# Side-Chain Fit in an Antibody Against a Polymerase Subunit

A binder to a helical surface must cover exposed hydrophobic side chains while finding partners for the charges and loop backbone around them. Here an antibody Fv faces that problem on a DNA polymerase III subunit delta' C-terminal domain-containing protein from Actinomycetaceae. All structures and binding effects come from computation, not experiment.

Target sequence: MREFPAVRAQVRELEEKQKRRATRTQRDVLDRDMVDLLSLYRDILTVQLGAQVPLINADLTKQIEQAAAAASSEQSVRRMDAIATARQRLAGNVAPQLALEAMMVALRPQG

Starting antibody: VH: EVKLVESGGGLVKPGGSLKLSCTASGISFKGIGMSWVRQIPEKRLEWVASIDNKGNKKYPDSVKGRFTISRDNVRNILYLQMSSLRSEDTALYYCARGEILNYWGQGTLVTVSS VL: DIVMTQAAFSNPVTLGTSASISCRSTKSLVSPAGLTFLYWYLQKPGQSPQLLIYQLSNRASGVPDRFSSSGSGTDFTLRISRVEAEDVGVYYCAQGFEYPYTFGGGTKLEIK

Here is the predicted structure of the unmutated complex.
């Protein structure tokens, strides 16, 4: 199964931001991007659980369903946990490259 | 309208084997995890096996090595192969759909007795 | 293994009043992402279990809003407002935080 393209694009964007030195404003932008990515994984998990509730990103329902089929719910939870951990590290003033490092590994297509 | 029906229960001697089946109608097993949960006669519920949408299987230590969960997504059938059965395996066995167990069958009774 | 603990019986309740059922886990059920892997099931007399609540506070499809659930990472409460006769049964909490997944012993709700 192929990875969800919009999620892959979001992950690629975060990887590029990880490589740059960050200011305080850039930390806020990264955090907002991670919140958006969490909302996508929350929808993916909701589909995987079979909960039959409305999606946050209803305009992306088809893509979310495709991503849900490509991964297990355990993978989706691990990816959400990795994003949450990265957000904590970024809030704790860890350099963005270090804060996001484990997240980037966890978000790769096989991760 | 989701409906799950278990079958294959019965009386078996200790050390014996039994294969349970669960069929679904009104929904496909495709893309969704499935589980077996048993209810011991004193009302206790015990998770027995799960298989996710990718085919990864999980078991508690109490049945690991003796029970095998499997699924046929084309026929929409979930299986539980049980071997080396013990008296403590006596229970009503439910098939349940989803990681949150939002659909349950009516159960099939397995009795392990001399 | 995470042990889920419930009292075997609730105090009998009068129809139309509120009931609360408690559940406690030996370990926090909250993930780093803030998901709480706590579930409630009802087994009505002669029936199989049915899902009421998933991930702490989300009602399953078709479950009336008089059912609600809240809690901390280890202490959880299912609240039933305006108890009806069809609410009689055994209420189970369960955790899906780590393997093996485990259920509480069940709390029987009785009507006066």
């Amino acid at each position: 199964m192929r990875e969800f393209p919009a999620v892959r694009a979001q992950v690629r964007e975060l990887e590029e931001k990880q490589k740059r030195r960050a200011t305080r404003t850039q930390r806020d932008v990264l955090d907002r991007d991670m919140v958006d990515l969490l909302s996508l994984y929350r929808d993916i998990l909701t589909v995987q659980l079979g909960a039959q509730v409305p999606l946050i990103n209803a305009d992306l329902t088809k893509q979310i369903e495709q991503a849900a089929a490509a991964a297990s719910s355990e993978q989706s939870v691990r990816r959400m946990d990795a994003i949450a951990t990265a957000r904590q590290r970024l809030a704790g003033n860890v350099a963005p490259q270090l804060a996001l490092e484990a997240m980037m590994v966890a978000l790769r297509p096989q991760g | 309208e989701v409906k799950l029906v278990e079958s294959g229960g019965g009386l078996v001697k200790p050390g014996g084997s039994l294969k349970l089946s669960c069929t679904a109608s009104g929904i496909s097993f495709k893309g969704i995890g499935m589980s077996w949960v048993r209810q011991i006669p004193e009302k206790r519920l015990e998770w027995v096996a799960s298989i996710d949408n990718k085919g990864n299987k999980k078991y508690p230590d109490s049945v690991k090595g003796r029970f095998t969960i499997s699924r046929d997504n084309v026929r929409n059938i979930l299986y539980l192969q049980m071997s080396s059965l013990r008296s403590e395996d006596t229970a009503l066995y439910y098939c349940a759909r989803g990681e949150i167990l939002n659909y349950w069958g009516q159960g099939t009774l397995v009795t392990v007795s001399s | 293994d995470i042990v889920m603990t419930q009292a075997a019986f609730s105090n009998p309740v009068t129809l139309g009043t509120s009931a609360s059922i408690s559940c406690r886990s030996t370990k926090s059920l909250v993930s780093p992402a803030g998901l709480t892997f706590l579930y409630w099931y009802l087994q009505k007399p002669g029936q199989s279990p049915q899902l009421l609540i998933y991930q702490l506070s989300n009602r399953a499809s078709g479950v009336p809003d008089r059912f609600s659930s809240s809690g901390s990472g280890t202490d959880f409460t299912l609240r039933i407002s305006r108890v009806e006769a069809e609410d009689v049964g055994v209420y189970y909490c369960a955790q899906g935080f780590e393997y093996p997944y485990t259920f509480g012993g069940g709390t029987k709700l009785e009507i006066k």

Numbering is sequential along each chain, and residues without a chain label belong to the target. Each design modifies the working design, the best so far, which is initially the starting antibody.

## The helical face and the loop around G50

The first design, light-chain L35G, removes a CDR-L1 leucine that rests against M80. Computed binding goes down sharply, and no reliable pose emerges. Glycine probably leaves the methionine uncovered and may loosen the antibody loop.

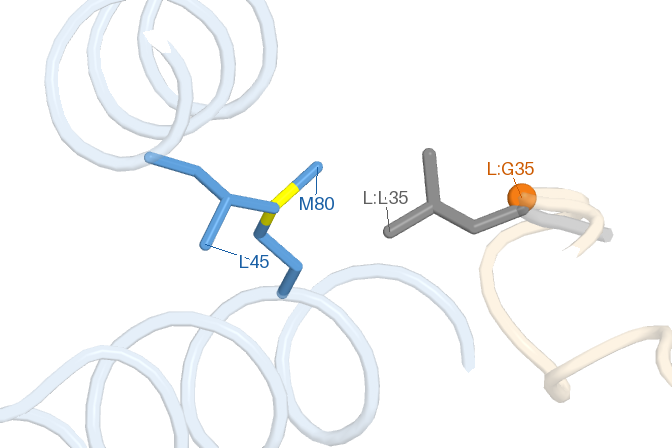
Light-chain L35G is shown near L45 and M80, with old side chains gray, new ones orange and target residues blue. These views use one predicted model apiece and draw its polar contacts as dashes; a bond that most other predictions lack is treated as absent in the text.

Heavy-chain I32T/I100F alters one isoleucine that grazes V47, Q48 and G50 and another that lies against L49 and A51. The pair brings a large predicted loss. With no dependable model of the complex, neither the added polarity nor the added bulk can be singled out.

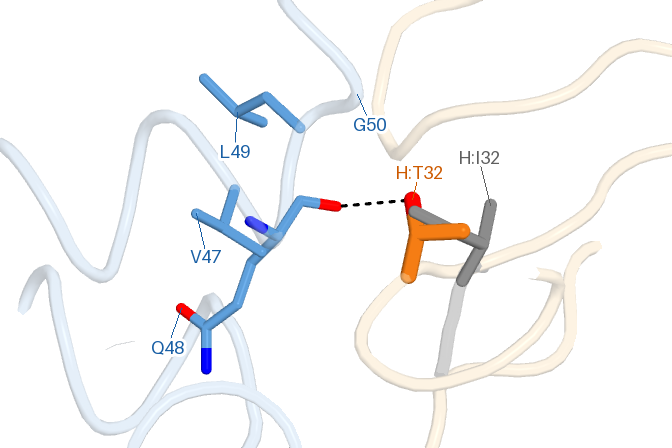
Heavy-chain I32T is shown beside V47, Q48, L49 and G50.

Light-chain L35M/Y54F replaces the leucine on M80 and a framework tyrosine on A51. Predicted binding is essentially unchanged, and the pair is not kept. The methionine reaches L45 and V77 as well as M80, while the phenylalanine touches A51 and V53. Both positions appear to tolerate a similar hydrophobic side chain, although opposing effects could cancel.

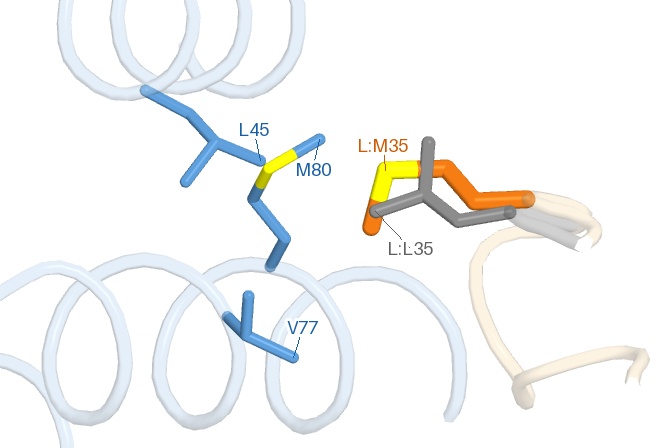
Light-chain L35M is shown with L45, V77 and M80.

Heavy-chain I32F puts a ring in place of the isoleucine that brushes V47, Q48 and G50. It is predicted to impair binding. The ring touches those residues just as lightly, but heavy-chain E99 loses L49, heavy-chain I100 loses A51, and heavy-chain Y103 loses its hydrogen bond to Q52. The extra bulk may shift the neighbouring CDR-H3.

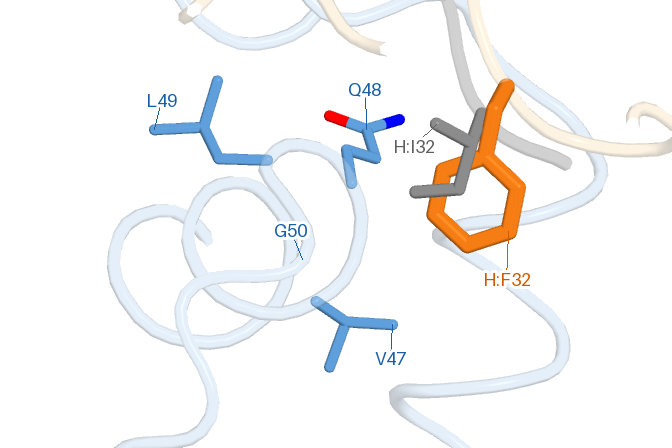
Heavy-chain I32F is shown beside V47, Q48, L49 and G50.

With light-chain L35W, tryptophan replaces the leucine contacting M80. The predicted loss is large, and the antibody cannot be placed with confidence. A rigid double ring is probably too big for this space.

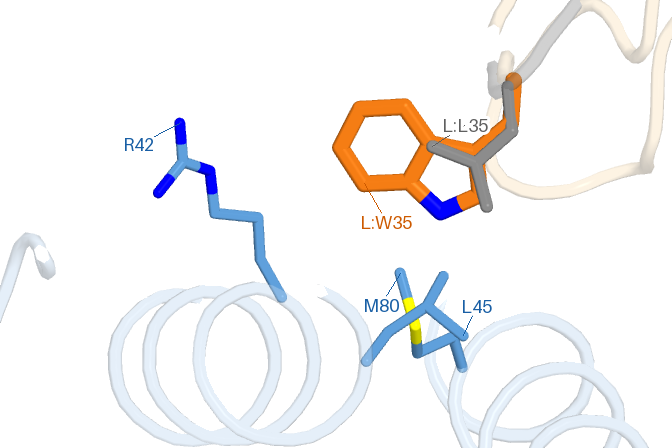
Light-chain L35W is shown near R42, L45 and M80.

The next design combines heavy-chain E99R, at a glutamate lying against L49, with light-chain S31D, at a serine hydrogen-bonded to D81. Computed binding falls steeply, leaving no trustworthy pose. Aspartate could repel D81, and arginine could disturb the fit at L49, but their effects cannot be separated.

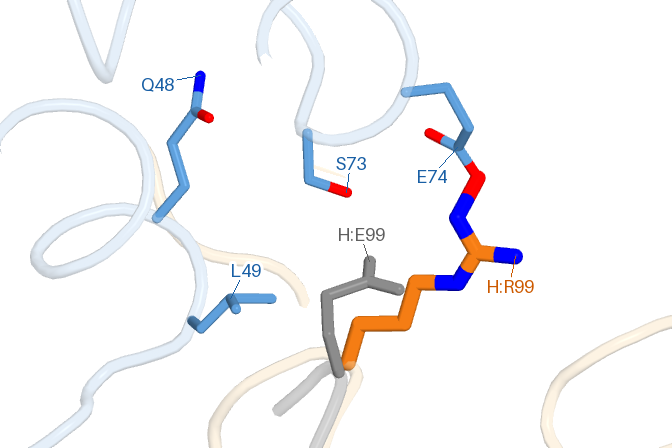
Heavy-chain E99R is shown with Q48, L49, S73 and E74.

Light-chain L35Y exchanges the leucine on M80 for tyrosine. This is predicted to impair binding severely, again without a credible pose. Taken together, the variants suggest that the position needs a medium-sized, flexible hydrophobic side chain.

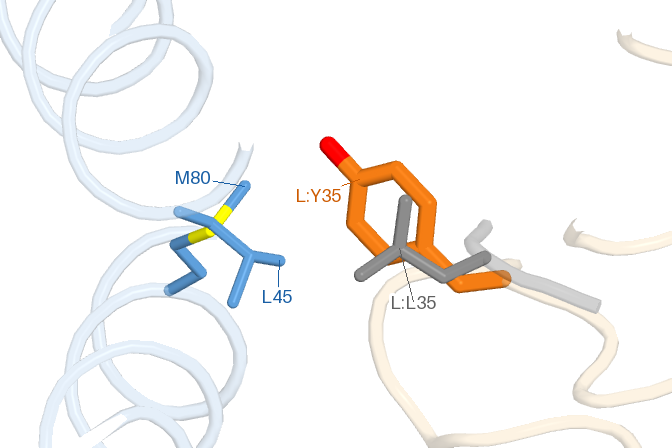
Light-chain L35Y is shown near L45 and M80.

Light-chain Y54H changes the aromatic ring that covers A51. Computed binding goes down. Histidine makes only a glancing contact with the alanine, and its smaller, more polar ring presumably covers a methyl group less well than tyrosine or phenylalanine does.

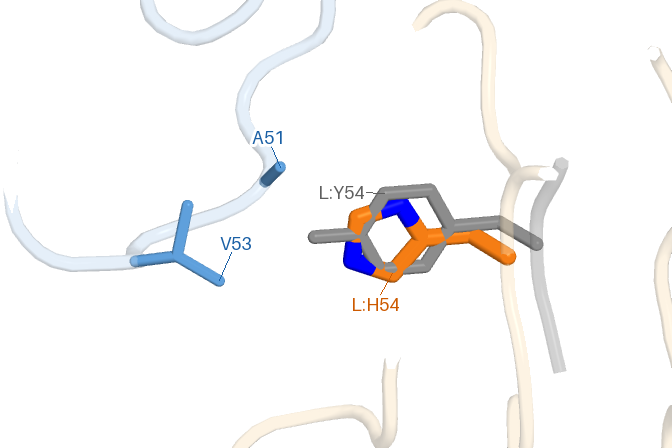
Light-chain Y54H is shown with A51 and V53.

## The region from A69 to E74

Heavy-chain F29L and light-chain Y101L together replace two aromatic residues with no persistent target contact. Predicted binding stays about level, so the starting antibody remains the working design. Neither leucine engages the target steadily. A salt bridge appears between heavy-chain K58 and E74, without evident net benefit.

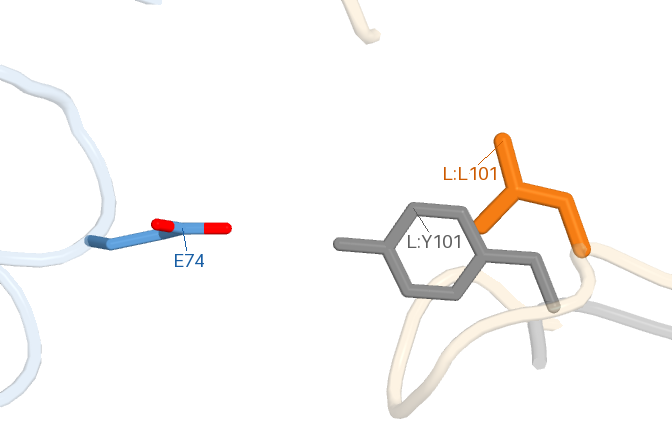
Light-chain Y101L is shown with E74.

Heavy-chain K54Q substitutes a neutral amide for the CDR-H2 lysine lying against A71 and S72. It is predicted to improve binding and enters the working design. Glutamine retains both contacts and adds hydrogen bonds to the backbone of A69 and A71. Carbonyl groups at the end of a helix often lack partners, which probably explains why an amide suits this spot.

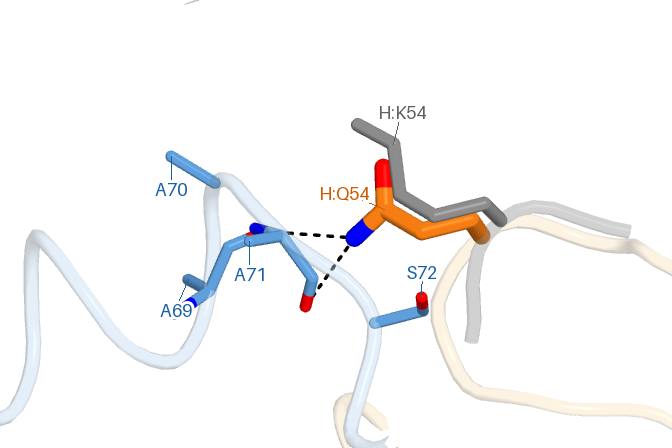
Heavy-chain K54Q is shown with A69, A70, A71 and S72.

## CDR-L1 at D81 and CDR-H3 at L49

Light-chain S31E replaces the serine that hydrogen-bonds to D81. A large predicted loss follows. Glutamate reaches V77, but its carboxylate sits close to that of D81. Trading a hydrogen bond for repulsion is the likely cause, and may also have contributed to the earlier loss involving light-chain S31D.

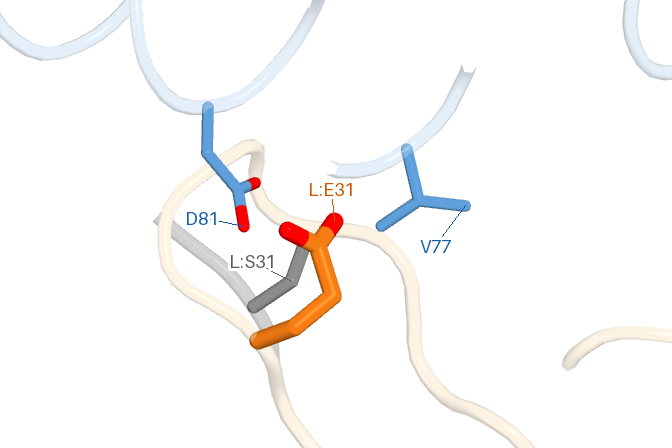
Light-chain S31E is shown with V77 and D81.

Heavy-chain F29I, at a residue with no steady target contact, is next paired with light-chain S31R, at the serine bonded to D81. The result is a predicted gain, and both substitutions join heavy-chain K54Q in the working design. Arginine lies along V77 and D81 and forms a salt bridge with the aspartate, while the isoleucine still makes no lasting contact. Charge complementarity is a plausible explanation, though neither substitution is tested alone.

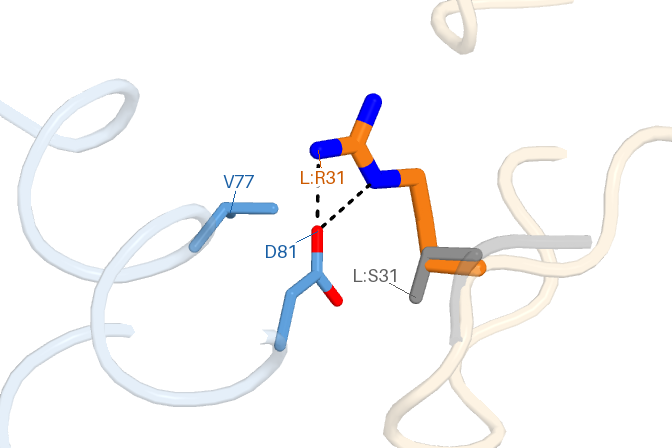
Light-chain S31R is shown with V77 and D81.

Light-chain A33L/S61I enlarges an alanine that touches M80 and hydrogen-bonds through its backbone to D81, along with a serine that has no stable contact. Computed binding goes down, and the pair is dropped. The leucine contacts M80 and A84 and the isoleucine reaches Q52, but the backbone bond disappears and light-chain L35 loses M80. The added bulk may displace CDR-L1, costing more than the new contacts supply.

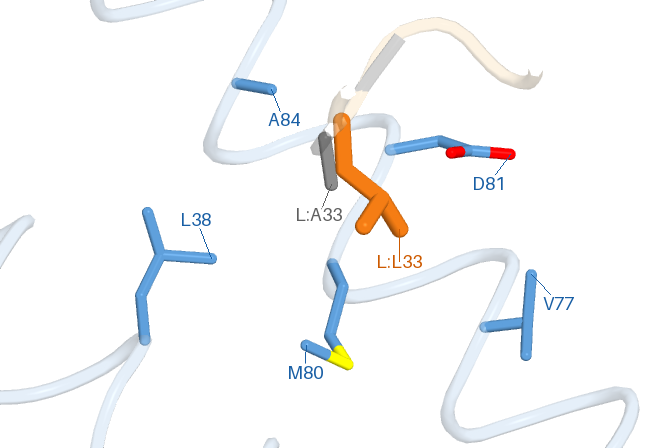
Light-chain A33L is shown with L38, V77, M80, D81 and A84.

Heavy-chain I100T accompanies light-chain A33P, changing the isoleucine on L49 and A51 and the alanine on M80 and D81. The combination is predicted to impair binding greatly. Threonine retains only L49. Proline touches R42 and M80, but lacks the backbone NH needed to donate a hydrogen bond to D81.

Elsewhere, heavy-chain N53, Q54 and E99 lose hydrogen bonds to the backbone of A68, A71 and L49, respectively. Heavy-chain K58 gains a salt bridge with E74, but heavy-chain D52, now against S72, also approaches that negative charge. The whole interface seems to shift, and either substitution could be responsible.

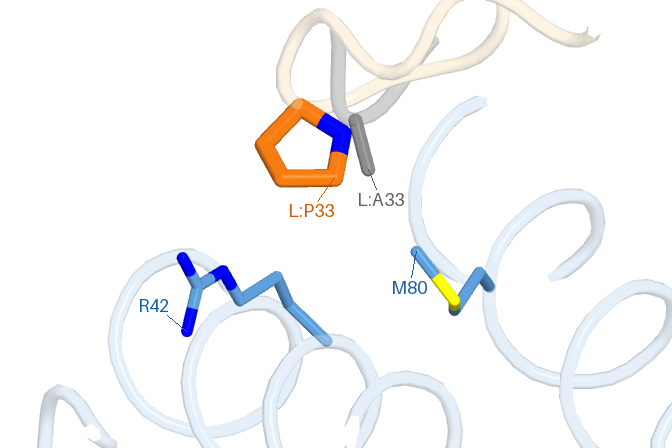
Light-chain A33P is shown near R42 and M80, with the old binder laid onto the new pose.

Heavy-chain I100F, now on its own, replaces the isoleucine against L49 and A51. Computed binding drops sharply. The ring keeps both contacts, yet heavy-chain E99 loses its backbone bond with L49, light-chain R31 no longer lies against D81, and light-chain A33 loses its bond to that aspartate. Phenylalanine may wedge the surfaces apart, which could also account for the earlier loss with heavy-chain I32T/I100F.

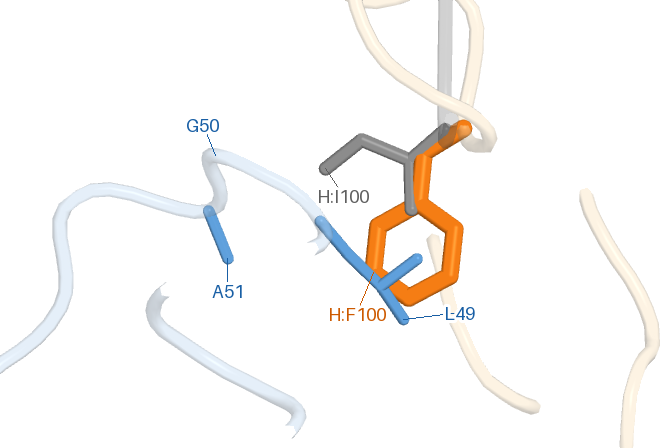
Heavy-chain I100F is shown with L49, G50 and A51.

## The interface as a whole

The best design carries heavy-chain F29I/K54Q and light-chain S31R. It is predicted to bind far better than the starting antibody, although its modelled interface is only moderately certain.

Final antibody: VH: EVKLVESGGGLVKPGGSLKLSCTASGISIKGIGMSWVRQIPEKRLEWVASIDNQGNKKYPDSVKGRFTISRDNVRNILYLQMSSLRSEDTALYYCARGEILNYWGQGTLVTVSS VL: DIVMTQAAFSNPVTLGTSASISCRSTKSLVRPAGLTFLYWYLQKPGQSPQLLIYQLSNRASGVPDRFSSSGSGTDFTLRISRVEAEDVGVYYCAQGFEYPYTFGGGTKLEIK

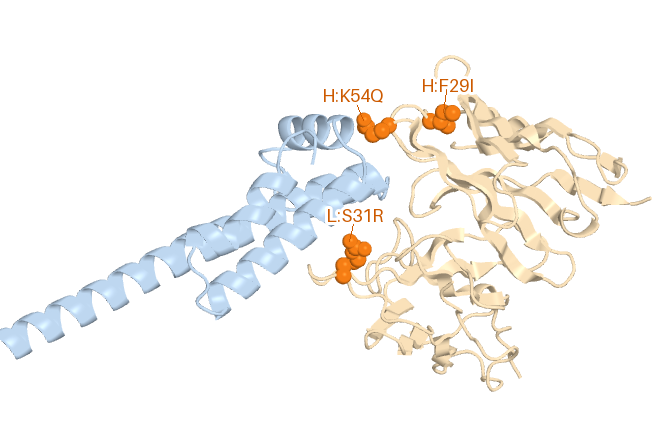
The whole final complex is shown with the target pale blue, the binder pale orange and side chains that differ from the start as orange spheres.

On the helical face, the predictions favor a positive side chain at light-chain 31 opposite D81, a small residue with a free backbone NH at light-chain 33, and leucine or possibly methionine at light-chain 35 against M80. Light-chain P32 and F37, never varied, cover D81 and V77.

Around L49 and A51, they favor isoleucine at heavy-chain 32 and 100 and tyrosine or possibly phenylalanine at light-chain 54. Hydrogen bonds complete the site: heavy-chain Q54 and N53 engage the backbone between A68 and A71, while heavy-chain E99, N102 and Y103 bond to L49, G50 and Q52, respectively.

The predictions disfavor negative charge beside D81, glycine at light-chain 35, histidine at light-chain 54, and aromatic rings in place of the leucine and isoleucines at the interface. Added bulk deserves particular caution here, since in these models a larger side chain can keep or extend its own contacts while hydrogen bonds are lost elsewhere.